# Nanobody edits against an Oryza HMA domain-containing protein

Target, an HMA domain-containing protein from Oryza: MGILVISADLKCCRCKEKLSKILCSLRDKYGIEKTEYEDKDDRVIVRGNFPTDKLRSVIWCKAGRKLIRDIAVVDVWPPPKKPETAGGTTPAPAVANPSARRNGRRYAAQS

Starting nanobody, numbered sequentially along the chain: EVQLVESGGGLVQAGGSLRLSCVASGITISDRLMAWYRQPPGNERDWVATIYEENIMYADSVKGRFTVSRDNAKNTLYLQMNSLEPEDTATYYCWDEEDDIWGQGTLVTVSS

The predicted pose of the binder on its target:
Amino acid sequence: MGILVISADLKCCRCKEKLSKILCSLRDKYGIEKTEYEDKDDRVIVRGNFPTDKLRSVIWCKAGRKLIRDIAVVDVWPPPKKPETAGGTTPAPAVANPSARRNGRRYAAQS
Amino acid sequence: EVQLVESGGGLVQAGGSLRLSCVASGITISDRLMAWYRQPPGNERDWVATIYEENIMYADSVKGRFTVSRDNAKNTLYLQMNSLEPEDTATYYCWDEEDDIWGQGTLVTVSS
Repeated sequence: MGILVISADLKCCRCKEKLSKILCSLRDKYGIEKTEYEDKDDRVIVRGNFPTDKLRSVIWCKAGRKLIRDIAVVDVWPPPKKPETAGGTTPAPAVANPSARRNGRRYAAQS
Repeated sequence: EVQLVESGGGLVQAGGSLRLSCVASGITISDRLMAWYRQPPGNERDWVATIYEENIMYADSVKGRFTVSRDNAKNTLYLQMNSLEPEDTATYYCWDEEDDIWGQGTLVTVSS
């Protein structure tokens, strides 16, 4: 299962439409299973069982640098929650932070 | 049948230059996304550069040193490699994205 994170200006309607058409045209050939548009964060998340290096290069070259700022290959998305810094011996007044009790659902830990 | 044939590999000194060719038959390369990949000895195949219409993209490791071009009359894709380093030693392949066809590869060895 491959994941690409595309950085692009999704607030530009024309730019988003062009990118969407490119991804749609590649969907069946490359086995794209899910495309998520995160407009607030200017990201598109592409998931599927595809050769990540090949698909990254194809999307980038078809769209061009005017449309896409970057394409990252990641193993997991969204990123796992980072542990608190300072490794547990910090004298920080940790006020028994209840949010640390966790087991919240995360997508990134799935196989 | 679609066929890609790379040539132009050989032994070259560090700092030198070499031009690779990929002659295509059974397709017209001007309408297609084409790419160069390389496989260093004992390693996986790495992306080098991709060309589609007016867009050309390069891997960071070769940017500024390598140039992709086409000669549509000869149906040939080129890779001009300048300022070669020993780390550029690899078998170089051209790739046709539409039909997912690879050439047989041409070996480039860069000696220091």

All structures and binding effects described here came from computation, not experiment.

## Round 1: T50V + M57V

In the binder's CDR2, T50 lay against target C61, and M57 against target W60, C61 and R65. With both changed to valine, the design was far more likely to bind, by the model, and became the reference.

The pose shifted: V50 touched target S57 as well as C61, while V57 kept only W60. Binder Y37 gained a hydrogen bond to S57, L33 reached C61 and W47 reached W60, although Y52 lost its packing with K62. Compact nonpolar side chains may have seated the target helix better, but neither edit could be credited alone.

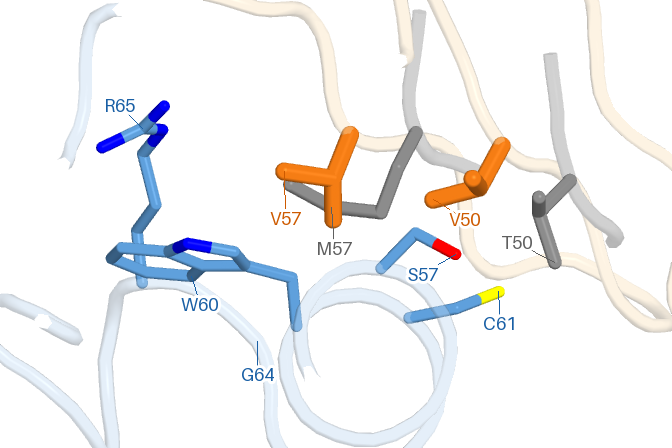
T50V + M57V beside target S57, W60, C61 and R65, with old side chains gray, new ones orange and target residues blue. Here and below, any dashes link polar atoms that lie close in one sampled model; some don't hold up in repeat predictions, and the text doesn't count them.

## Round 2: V50I

Binder V50, which rested on target S57 and C61, was enlarged by one carbon. The predicted effect was strongly negative. No reliable pose emerged, suggesting that there was little spare room against the helix.

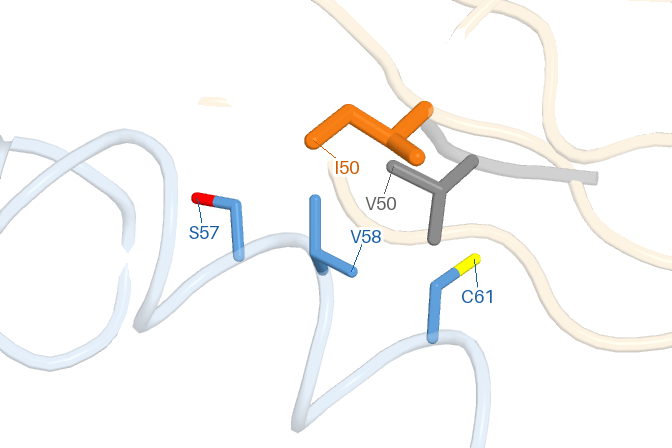
V50I near target S57, V58 and C61.

## Round 3: N55Q

N55 in CDR2 only grazed target C61 and K62. The glutamine variant outperformed the reference in silico and replaced it. Q55 also brushed target A63 and G64, so its extra length may have helped the amide reach the end of the helix, although all these contacts were light.

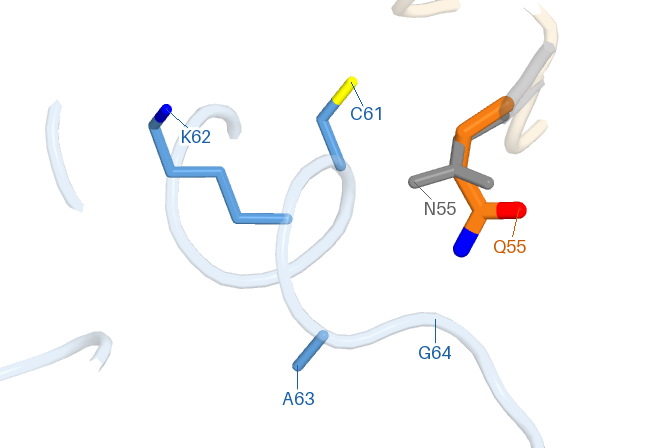
N55Q with target C61, K62, A63 and G64.

## Round 4: V50T + V57A

Binder V50 contacted target S57 and C61, and V57 contacted target W60. This pair of edits gave a much poorer predicted binder.

T50 touched only C61, while A57 touched W60 and C61. Elsewhere, binder Y37 lost a hydrogen bond to the target D53 backbone, D46 its salt bridge to R56, and the Y58 backbone its hydrogen bond to R65. Less nonpolar bulk at the center may have unsettled the surrounding polar contacts.

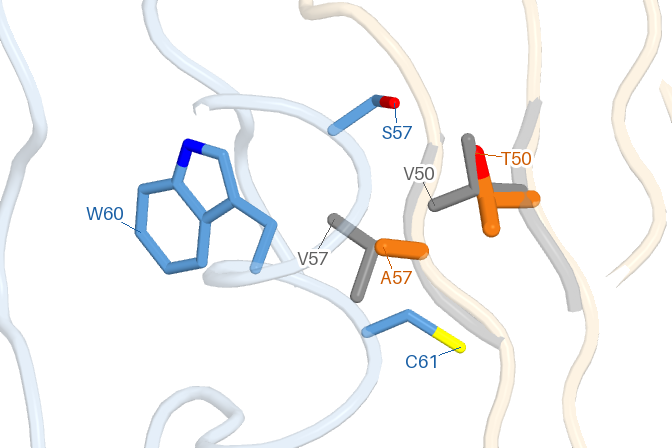
V50T + V57A near target S57, W60 and C61, with the old binder laid onto the new pose.

## Round 5: I56T

I56 in CDR2 had no persistent contact with the target. With threonine there, the design was expected to be a weaker binder. T56 had no such contact either, so the interface did not explain the result; an effect on the loop's shape was one possibility.

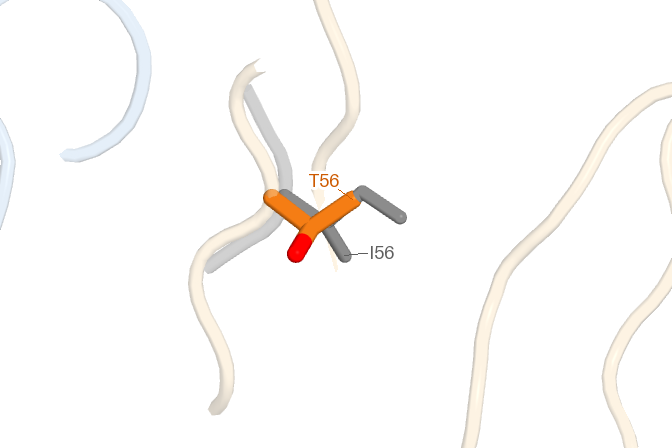
I56T, with no target residue close enough to be drawn.

## Round 6: W95D

W95 in CDR3 lay across target K54 and V58. The aspartate variant underperformed badly in silico and had no dependable pose. A small carboxylate, even near a lysine, probably could not replace a broad ring covering valine and the lysine's hydrocarbon stem.

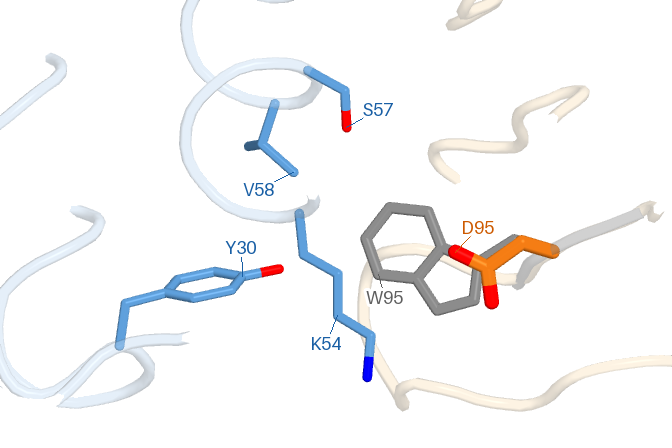
W95D near target Y30, K54, S57 and V58, with the variant laid onto the earlier design's pose.

## Round 7: L33A + Y52M

L33 in CDR1 packed against target V58 and C61, while Y52 in CDR2 skimmed C61 and K62. The model rated the variant far less likely to bind and could not place it with confidence. Losing the leucine's nonpolar contact was a plausible cause, though Y52M may have contributed.

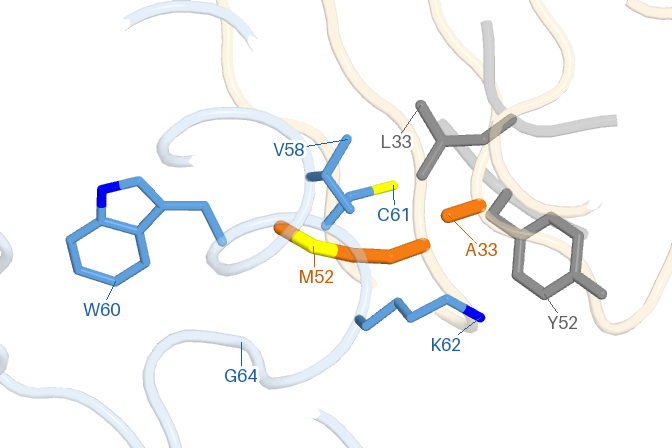
L33A + Y52M beside target V58, W60, C61 and K62.

## Round 8: Y52V + A59Q

Both CDR2 residues made only light contact, Y52 with target C61 and K62, and A59 with target R65. Together, the edits had a large negative predicted effect. The pose became uncertain, which such marginal contacts did not readily explain.

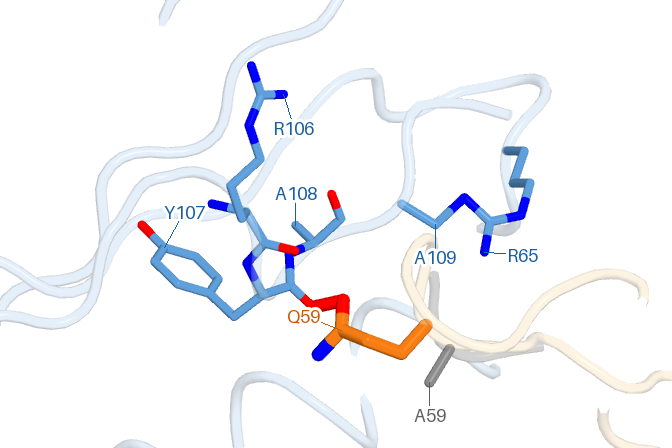
A59Q with target R65 and R106 through A109.

## Round 9: E97G + E98K

In CDR3, E97 formed a salt bridge with target K29, hydrogen-bonded to Y30, and packed against Y30 and V58. The backbones of binder E97 and E98 also hydrogen-bonded to K29. A much weaker binder was expected from these edits, and no trustworthy pose was found. Removing both acids and adding a positive charge near K29 probably worked against this patch.

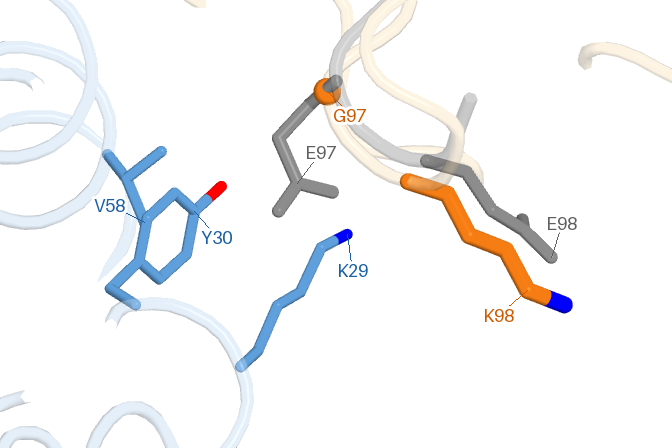
E97G + E98K near target K29, Y30 and V58.

## Round 10: Y58N + A59Q

Binder Y58 hydrogen-bonded through its backbone to target R65, which A59 touched lightly. The variant was a far poorer predicted binder. N58 and Q59 kept those contacts, leaving the decline unexplained. A59Q had also been present in round 8, but neither round isolated it.

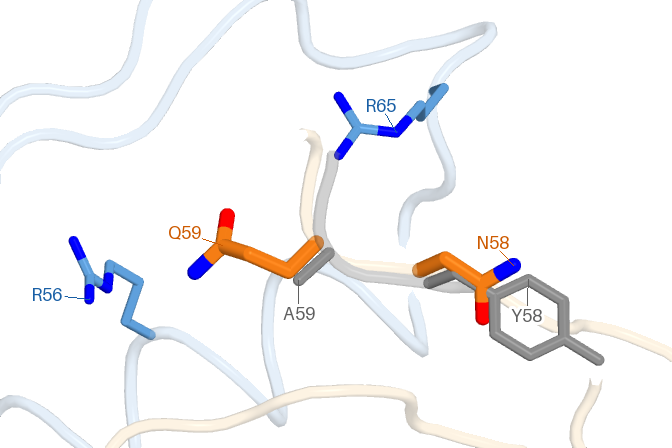
Y58N + A59Q with target R56 and R65.

## Round 11: Y58E + E97V

Binder Y58 supplied the backbone bond to target R65, and E97 engaged target K29, Y30 and V58. In silico, this combination fell far short of the reference, with no convincing pose. Valine could make neither the glutamate's salt bridge nor its side-chain hydrogen bonds, although losing the Y58 ring may also have mattered.

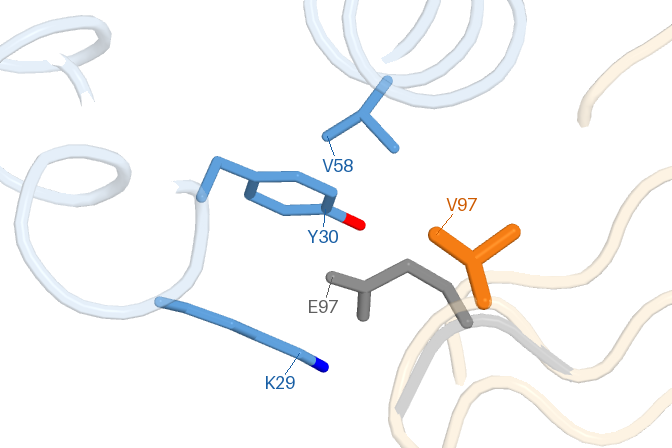
E97V near target K29, Y30 and V58, with the variant laid onto the earlier design's pose.

## Round 12: V50H + W95T

Binder V50 met the target helix at S57 and C61, and W95 met it at K54 and V58. By the model, binding became much less likely, and the pose was unresolved. Histidine may have crowded one site while threonine underfilled the other, consistent with rounds 2 and 6.

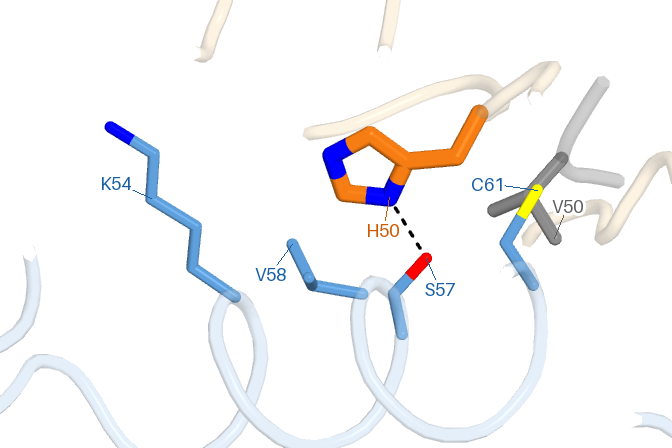
V50H beside target K54, S57, V58 and C61.

## Round 13: Y52N + D99Y

Y52 in CDR2 lightly touched target C61 and K62, and D99 in CDR3 had no lasting target contact. The predicted effect was positive, and both edits were carried into the reference.

N52 packed against C61, Y99 made no stable contact, and binder E97 lost its packing with target V58. The shorter residue at 52 may have fitted the helix more closely, but D99Y could have acted indirectly.

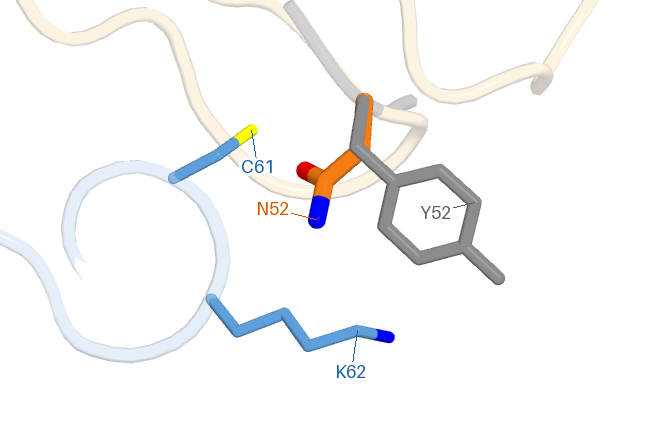
Y52N next to target C61 and K62.

## Round 14: A59L

Binder A59 sat at the fringe of the interface, just touching target R65. With leucine, predicted binding was essentially unchanged, and the reference was kept. L59 also only grazed R65, so the added bulk apparently found little to pack against.

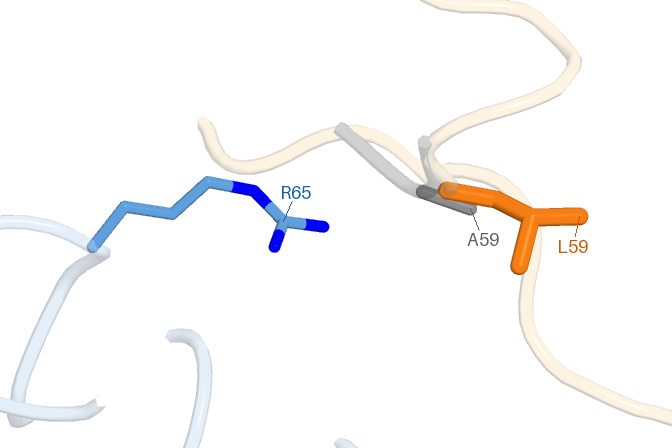
A59L near target R65.

## Round 15: V50S

Binder V50, in contact with target S57 and C61, was made smaller and polar. The result was expected to be a far weaker binder.

S50 kept only C61, and the salt bridge from binder D46 to target R56 disappeared, although binder N52 gained a hydrogen bond to the C61 backbone. The same losses had accompanied T50 in round 4, suggesting that valine's nonpolar fit helped hold the pose.

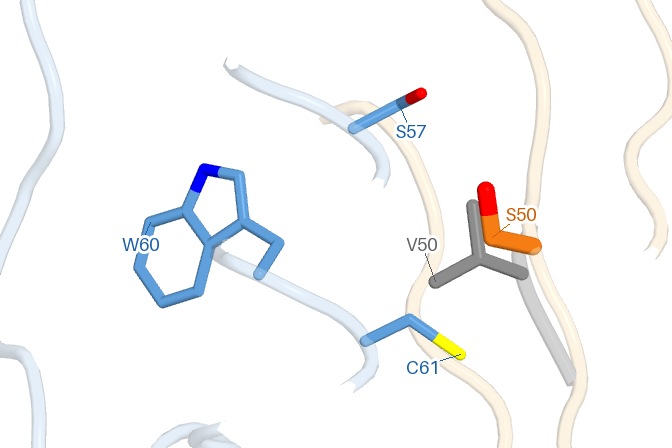
V50S with target S57, W60 and C61.

## Round 16: V50M + V57I

Binder V50 packed against target S57 and C61, and V57 against target W60. The enlarged variant underperformed by a wide margin in silico and lacked a reliable pose. Crowding at 50 would fit round 2, but the share of V57I remained unknown.

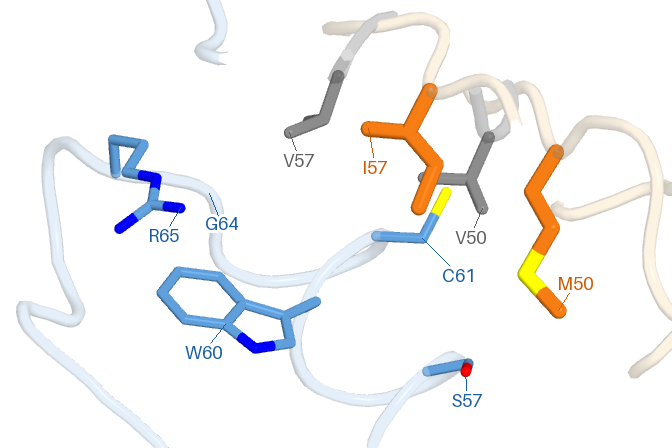
V50M + V57I beside target S57, W60, C61 and R65.

## Round 17: Q55I + A59T

In the current reference, binder Q55 hydrogen-bonded to the backbone of target C61 and K62, while A59 brushed R65. The edited design was a poorer predicted binder. I55 merely packed against C61, and T59 still brushed R65. Losing the amide's hydrogen bonds was the likelier cause, though the edits were not separated.

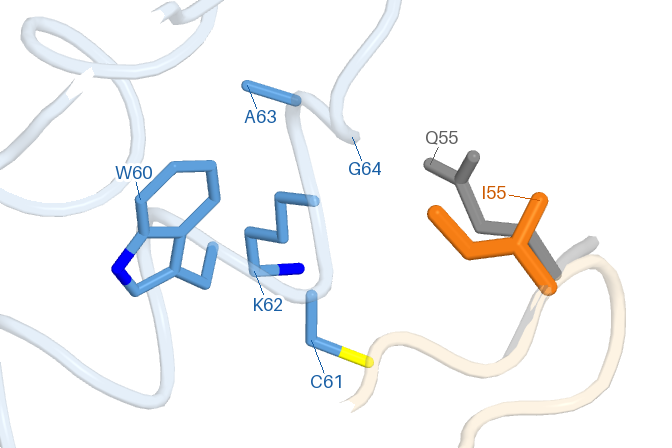
Q55I near target C61, K62, A63 and G64.

## Best design and the target's preferences

The best design came from round 13 and carried T50V + Y52N + N55Q + M57V + D99Y. It was expected to be a much stronger binder than the starting nanobody, and its interface was modelled with confidence.

Its sequence: EVQLVESGGGLVQAGGSLRLSCVASGITISDRLMAWYRQPPGNERDWVAVINEEQIVYADSVKGRFTVSRDNAKNTLYLQMNSLEPEDTATYYCWDEEYDIWGQGTLVTVSS

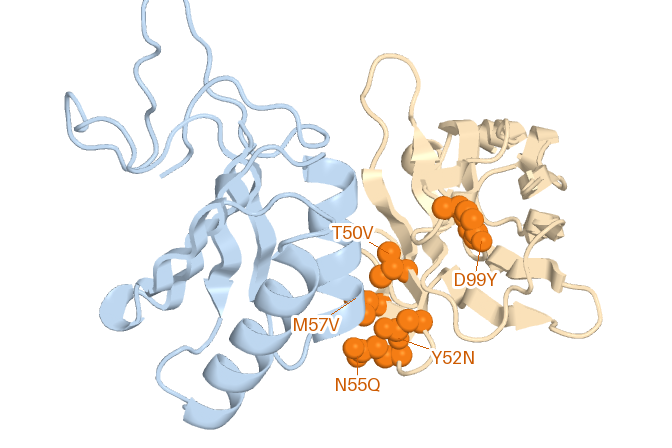
The whole final complex, with the target pale blue, the binder pale orange and side chains differing from the start as orange spheres.

The predictions favored closely fitted nonpolar side chains along the target helix from K54 to C61. Binder position 50, facing S57 and C61, was best served by valine, since isoleucine and serine each lowered predicted binding sharply. Position 95 favored the broad ring of tryptophan over K54 and V58. Binder L33 against V58, C61 and K62, and W47 and V57 against W60, extended this surface, although their individual contributions were not isolated.

Around that core, the favored design offered polar partners. Binder Q55 reached the backbone of target C61 and K62, with the compact N52 packed alongside, and Y37 hydrogen-bonded to D53 and S57. Acidic binder residues met the target's basic ones: E97 with K29, D100 with K54, D46 with R56 and D60 with R65. Of these, only E97 was edited, always with another change.

The predictions argued against enlarging position 50 or making it polar, shrinking W95, and replacing I56 with threonine despite its lack of target contact. On the weaker evidence of paired edits, they also favored keeping L33, Y58, the amide at 55 and the negative charge facing target K29.